# Side-chain substitutions in a nanobody designed against a VapC toxin

The target is a VapC family toxin from a Myxococcales type II toxin-antitoxin system: MRLLLDTCALLWFVDDADQLSATARQQLADGDNEVFVSVASYWEIVIKYHKGRLELPCEPDEWFSAAVAEDALLDVEAPDITALHRLGSPGEHKDPFDRLLIATASRLDLAIVTSDVRFAPYGVKVVW

The starting nanobody is: EVQLVESGGGLVQAGGSLRLSCVASGIIIARVGMAWYRQPPGNERDWVATIGKFSIDYADSVKGRFTVSRDNAKNTLYLQMNSLEPEDTATYYCWDKANEIWGQGTLVTVSS

Predicted starting complex, target first:
């Protein structure tokens, strides 16, 4: 499977946190799966860190670089500006970072690793 | 299929050193919480160490003597054991948190 972590799932994955579901944990560990992260999640993390709403064991750039390298994660290239535009109606989910993740997953045919039920109505495959 | 294979155990004199290896297949160890446990003869498994992304935690009984590391390119977890004591005699296991899978273990015997 080709998996895209949402921001919360990324944080829980790197921290090895119990909030990560058993299914998500097993899928992310599976050597047959490719695991992707987006700069959108990094940007959201940076914003929350600077607002004092997120604690990290080190600076956000160091944290993200370590997560990508040490966890054998694949970084997603630049956002798809066409997919972002065509994501369309604002609907029920207003978070711009989540909308960017949805557009990326839809274009690249990735399943999103997320506990957020609001991703499913966009027609992306969800793993949890 | 997830498999963990420990090796490097053996007989060693007190004060000596050993390096244990745990080779993983079916998982990518960079993506999973890993730990070392040991089971002394006739006793329950005791936690030895856990390796995380930004920290490594050790049981008080092994701090300063044991070092956990990993080589992601080889998909291998290591336990370097120095200044071994007879009380360190046990079967040593690596543990995969994602699948809750144990290796088969490697026996370490420390003689006085």
């Amino acid at each position: 499977m080709r998996l895209l972590l949402d921001t919360c799932a990324l944080l829980w994955f790197v921290d090895d946190a119990d909030q990560l579901s058993a299914t998500a944990r097993q899928q992310l560990a599976d050597g047959d799966n490719e695991v992707f992260v987006s700069v959108a999640s990094y940007w959201e993390i940076v914003i929350k860190y600077h607002k004092g709403r997120l604690e990290l064991p080190c600076e956000p750039d160091e944290w993200f670089s370590a997560a990508v390298a040490e966890d054998a994660l694949l970084d997603v290239e630049a956002p798809d500006i066409t997919a972002l535009h065509r994501l369309g109606s604002p609907g029920e989910h207003k978070d711009p970072f989540d909308r960017l993740l949805i557009a990326t997953a839809s274009r690249l045919d990735l399943a999103i690793v997320t506990s957020d039920v609001r991703f499913a109505p966009y027609g992306v495959k969800v793993v949890w | 299929e997830v498999q963990l294979v420990e090796s490097g155990g053996g007989l060693v004199q007190a004060g000596g050193s050993l390096r244990l290896s745990c080779v993983a297949s079916g998982i990518i160890i960079a993506r999973v919480g890993m730990a070392w446990y040991r089971q002394p003869p006739g006793n329950e498994r005791d936690w030895v160490a856990t390796i995380g992304k930004f920290s490594i935690d050790y049981a008080d009984s092994v701090k300063g003597r044991f070092t956990v590391s990993r080589d992601n390119a080889k998909n291998t977890l290591y336990l370097q054991m120095n200044s071994l004591e007879p009380e360190d005699t046990a079967t040593y296991y690596c543990w995969d948190k994602a699948n809750e899978i144990w290796g088969q273990g490697t026996l370490v015997t420390v003689s006085s």

The site combines target helix residues (F13, V14, R25, Q26, L28, A29, A66, A67, E70), a short stretch of strand (N33 to V35) and loops rich in aspartate (D16, D18, D30, D71). Numbering runs sequentially along each chain, without an antibody scheme. Every structure and outcome here comes from prediction, and none from experiment. All substitutions are in the binder, and each step is built on and compared with the best design so far.

## Step 1. A98S

Binder A98, in CDR3, rests against target R25. With serine, predicted binding is reduced. The R25 contact survives, but neighbouring binder K97 loses its salt bridge to target D18 and hydrogen bond to the D16 backbone, suggesting that the hydroxyl unsettles the loop.

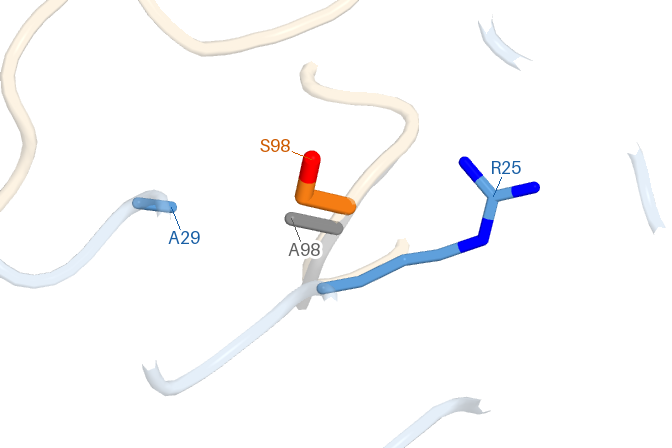
A98S near target R25 and A29, with the old side chain gray, the new one orange and target residues blue. Dashes in these pictures mark polar contacts in a single prediction; the text goes by what most predictions agree on, which may be fewer bonds.

## Step 2. I27L/F54A

Binder I27, in CDR1, touches target A29, while F54, in CDR2, covers target V14, P57, W63 and A66. The modelled interaction gets much weaker, and no reliable pose emerges. Either the reshaped side chain or the missing ring could be responsible.

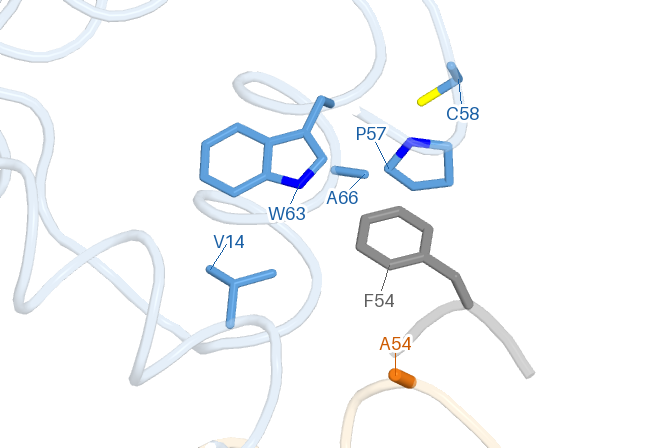
F54A beside target V14, P57, W63 and A66.

## Step 3. K97W

Binder K97, in CDR3, forms salt bridges with target D16 and D18, close to the like-charged R25. Predicted binding falls sharply, leaving the complex undefined. A bulky, neutral ring probably suits this charged patch poorly.

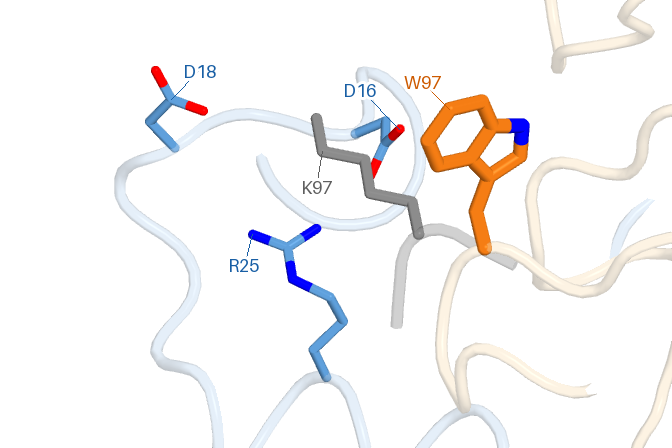
K97W with target D16, D18 and R25.

## Step 4. I27T/A30R

These CDR1 substitutions replace binder I27, against target A29, and A30, against target D71. By the model, the variant is far less likely to bind, and its placement is uncertain. Arginine could in principle pair with aspartate, but its effect cannot be separated from the threonine's.

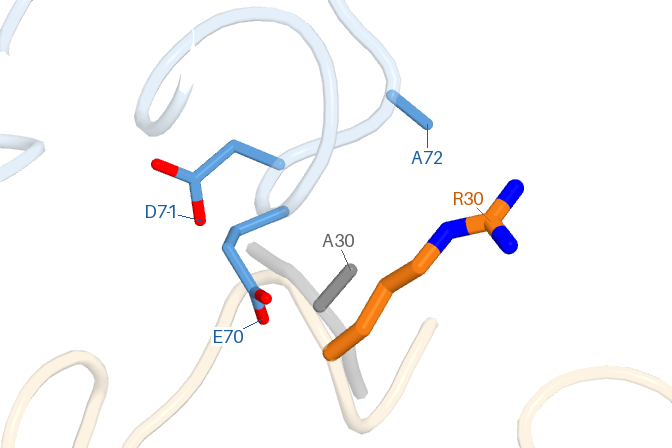
A30R near target E70, D71 and A72.

## Step 5. I28T

Binder I28, in CDR1, makes a backbone hydrogen bond with target A29 and lies against target G31. Predicted binding is greatly reduced, with no dependable pose. Threonine offers the same backbone, so the smaller, more polar side chain is the likely cause.

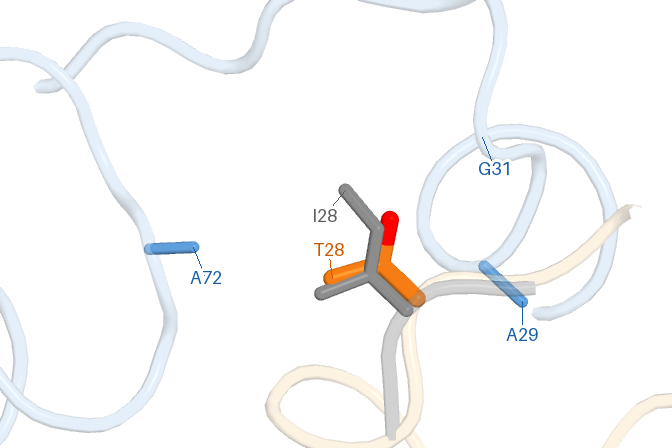
I28T among target A29, G31 and A72.

## Step 6. I27V

Here binder I27, which contacts target A29, is shortened by one carbon. The modelled interaction becomes much weaker and the nanobody finds no settled position. That single contact hardly explains so large a loss; isoleucine may also support the shape of CDR1.

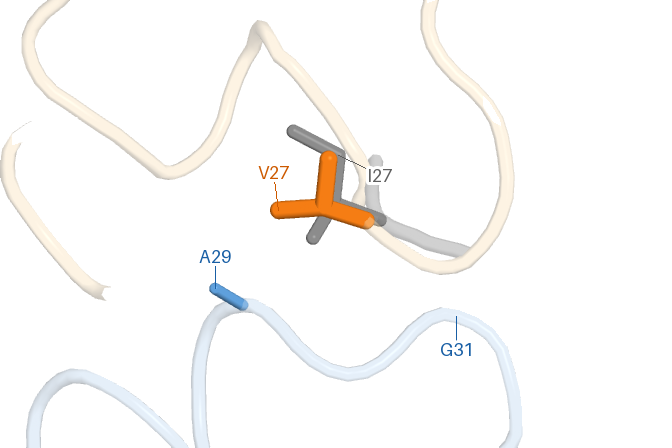
I27V next to target A29 and G31.

## Step 7. I27T/V32Y

Binder I27 and V32, both in CDR1, each touch target A29. Predicted binding drops steeply, without a trustworthy pose. Tyrosine may crowd the interface, although shortening position 27 alone was already costly in step 6.

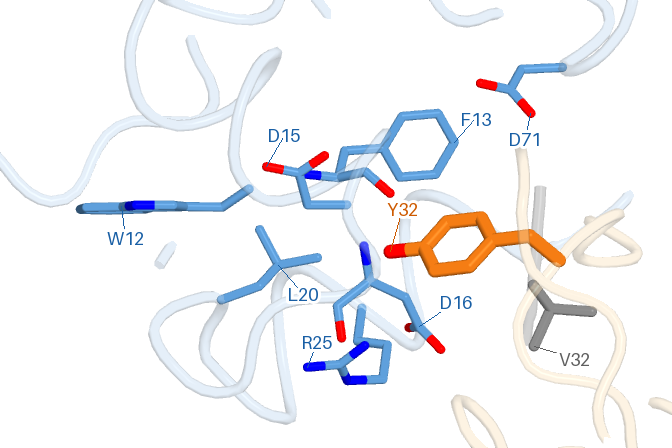
V32Y laid onto the earlier design's pose, near target F13, D16, R25 and D71.

## Step 8. A30V

The methyl group of binder A30 meets target D71. With valine the design is less likely to bind, by the model, and its pose is uncertain. There may be little room for a branched side chain here. The starting sequence remains the best design so far.

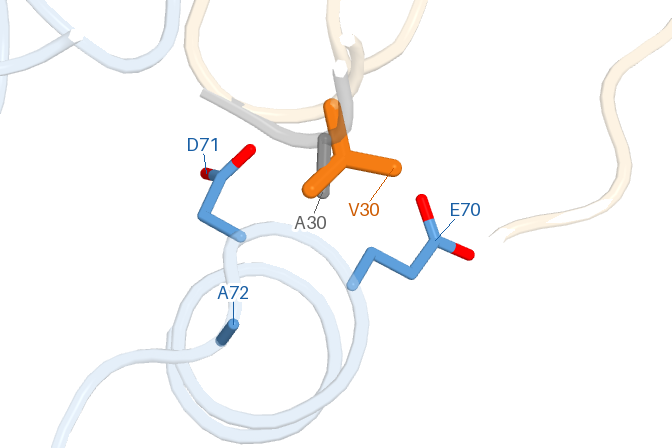
A30V beside target E70, D71 and A72.

## Step 9. G52K

Binder G52, in CDR2, has no consistent target contact. Predicted binding is improved, and G52K is carried forward. The lysine reaches target D16, where its positive charge plausibly suits the acidic loop, although no salt bridge appears. Binder K53 also trades packing against target D71 for A67, and binder K97 settles against target R25.

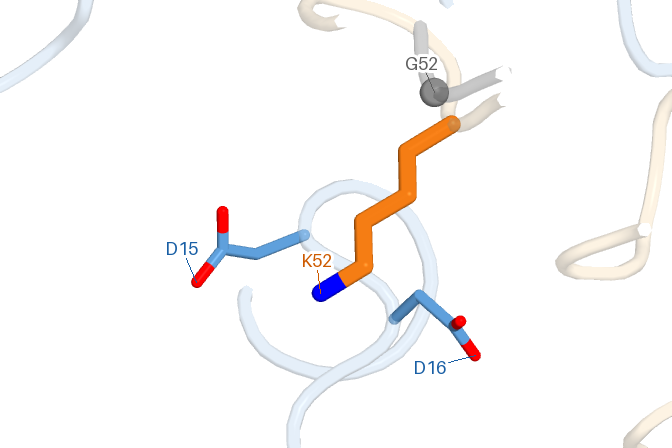
G52K with target D15 and D16.

## Step 10. I28L

Binder I28, hydrogen bonded through its backbone to target A29 and touching G31, is exchanged for its isomer. Predicted binding is essentially unchanged, so isoleucine stays. Leucine preserves both contacts, though binder K53 leaves target A67. Taken with step 5, this suggests that hydrophobic bulk matters more here than exact branching.

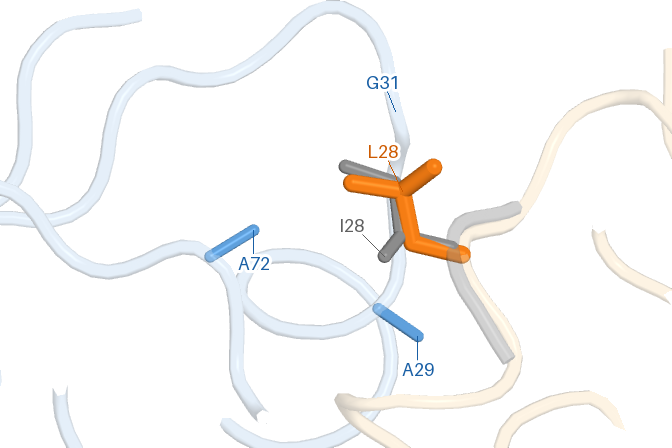
I28L among target A29, G31 and A72.

## Step 11. G33T/F54R

Binder G33, in CDR1, only grazes target D16, and F54 lies across target V14, P57, C58, W63 and A66. The modelled interaction gets stronger, and both substitutions are kept. T33 hydrogen bonds to target D16, while R54 gives up the ring's packing for a salt bridge with target D71. Binder K53 loses its own bridge to D71 but gains packing and a backbone hydrogen bond at target F13. Polar pairing with the aspartates seems favourable, though neither substitution can be credited alone.

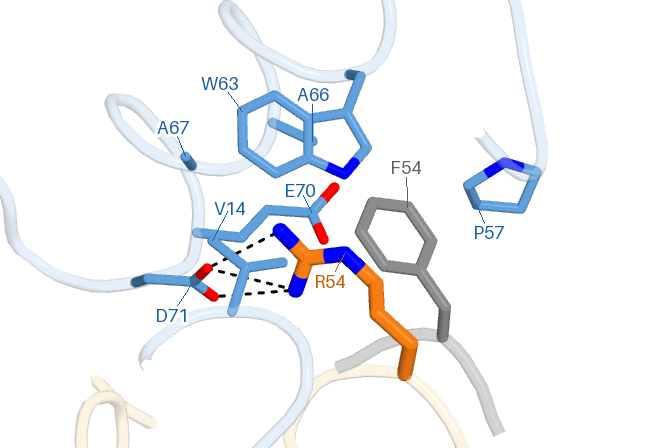
F54R with target V14, W63, A66 and D71.

## Step 12. R31E

Binder R31, in CDR1, lies against target F13, L28 and V35 and hydrogen bonds to the backbone of target L28, D30, N33 and A72. Predicted binding is severely reduced, and no credible pose remains. Glutamate cannot donate hydrogen bonds to backbone carbonyls, and its charge probably conflicts with nearby target D71.

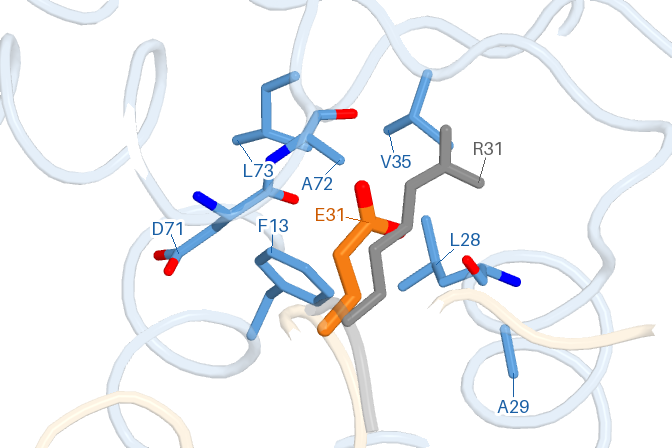
R31E laid onto the earlier design's pose, among target F13, L28, V35, D71 and A72.

## Step 13. N99F

Binder N99, in CDR3, makes only glancing contact with target Q26. By the model, the variant is more likely to bind, and it becomes the best design so far. The ring lies against Q26, and binder A98 gains a backbone hydrogen bond to the same residue, although binder R31 loses its bond to target D30. The broader surface probably seats CDR3 on this helix.

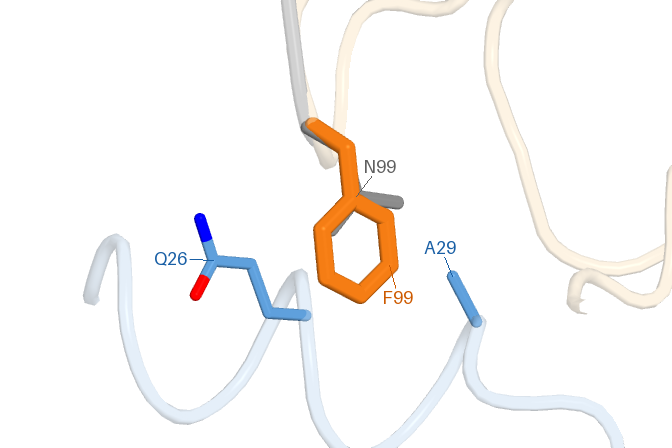
N99F next to target Q26 and A29.

## Step 14. T33K

Binder T33 hydrogen bonds to target D16. With lysine, predicted binding stays about the same, and threonine is retained. Lysine packs against D16 instead, so this hydrogen bond appears replaceable, and another positive charge brings no evident gain.

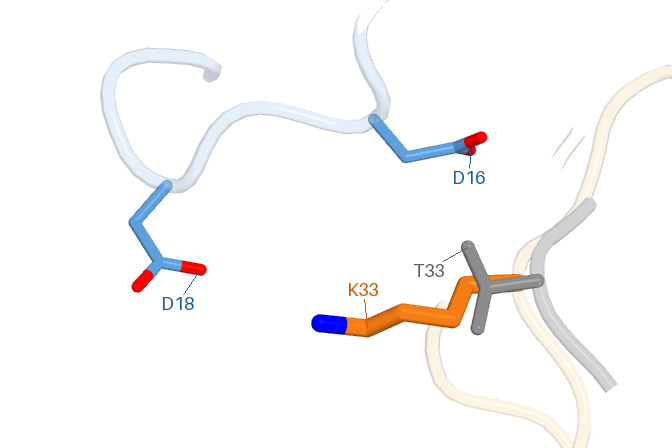
T33K near target D16 and D18.

## Step 15. R54H

Binder R54 forms a salt bridge with target D71. The modelled interaction gets weaker, so arginine stays. Histidine, shorter and mostly neutral, merely brushes target V14, E70 and D71, apparently supplying neither arginine's ion pair nor phenylalanine's packing. Binder K52 and K53 also lose contacts with target D16, although binder K97 regains a salt bridge there.

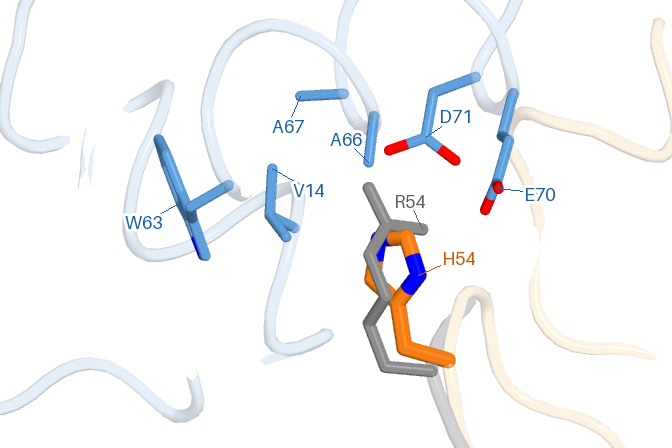
R54H with target V14, E70 and D71.

## Step 16. A30H/K97Y

Binder A30 touches target D71, and K97 now lies against target R25 despite their like charges. Predicted binding is much reduced, and the pair is dropped. H30 still meets D71, but Y97 scarcely reaches R25. Binder R31 loses packing with target L28 and A72, and binder K52 with target D16. Either ring could be displacing the loops, since both positions tolerated added bulk poorly before.

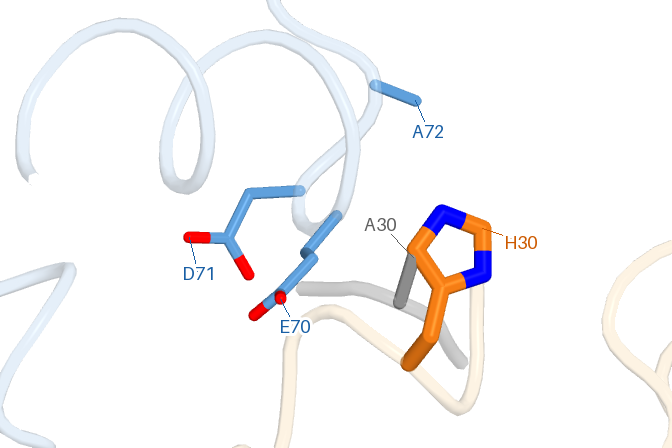
A30H beside target E70, D71 and A72.

## Step 17. R31H/A98H

Binder R31 contacts target F13, L28, V35 and A72 and bonds to the surrounding backbone, while A98 touches target R25 and bonds to Q26. The model makes this variant far less likely to bind and cannot place it reliably. Histidine probably lacks arginine's reach, but crowding at position 98 may contribute.

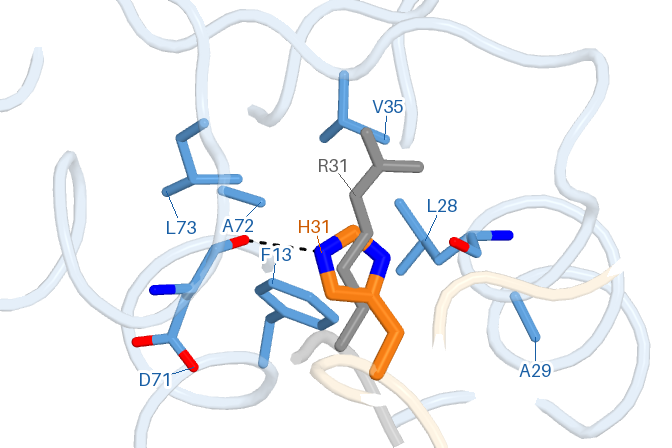
R31H among target F13, L28, V35 and A72.

## Step 18. R31S

Binder R31, with its packing and its hydrogen bonds to the backbone of target L28, N33 and A72, is cut back to serine. The modelled interaction gets far weaker, with no convincing pose. Since serine adds no negative charge, losing arginine's long, hydrogen-donating side chain seems sufficient to explain the result.

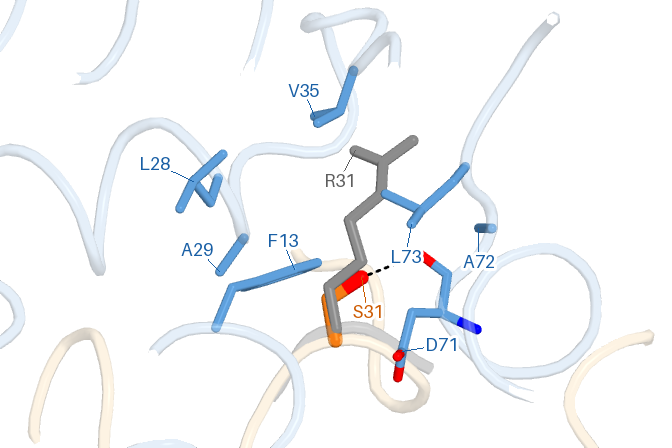
R31S among target F13, L28, V35 and A72.

## The resulting design and what the target favours

The best design overall comes from step 13 and carries G33T/G52K/F54R/N99F: EVQLVESGGGLVQAGGSLRLSCVASGIIIARVTMAWYRQPPGNERDWVATIKKRSIDYADSVKGRFTVSRDNAKNTLYLQMNSLEPEDTATYYCWDKAFEIWGQGTLVTVSS

Its interface is modelled with confidence, and its predicted binding is much stronger than that of the starting nanobody.

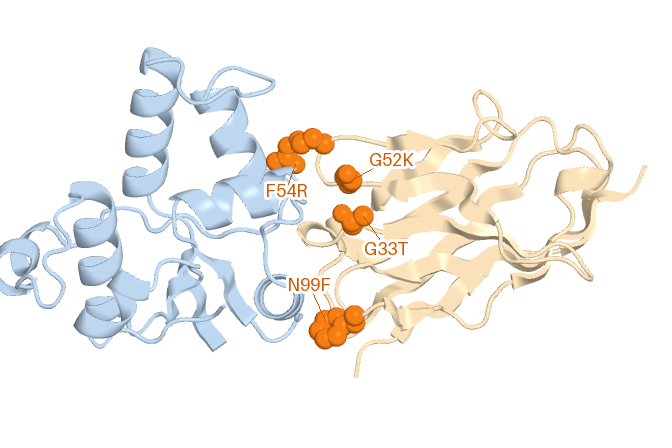
The final complex, with the target pale blue, the binder pale orange and side chains that differ from the start as orange spheres.

The predictions favour a binder anchored by CDR1. They call for arginine at binder position 31, reaching target F13, L28 and V35 and bonding to the nearby backbone. Around it they prefer isoleucine at 27, isoleucine or leucine at 28 and a small alanine at 30.

Facing target D16 and D71, they favour positive or polar binder side chains: lysine at 52, arginine over histidine at 54, and threonine or lysine at 33. Along the target helix bearing R25 and Q26, they favour binder K97, A98 and F99. The changes to avoid, by the model, are replacing binder R31, shortening position 27, placing threonine at 28 or serine at 98, enlarging position 30 and putting a bulky aromatic residue at 97.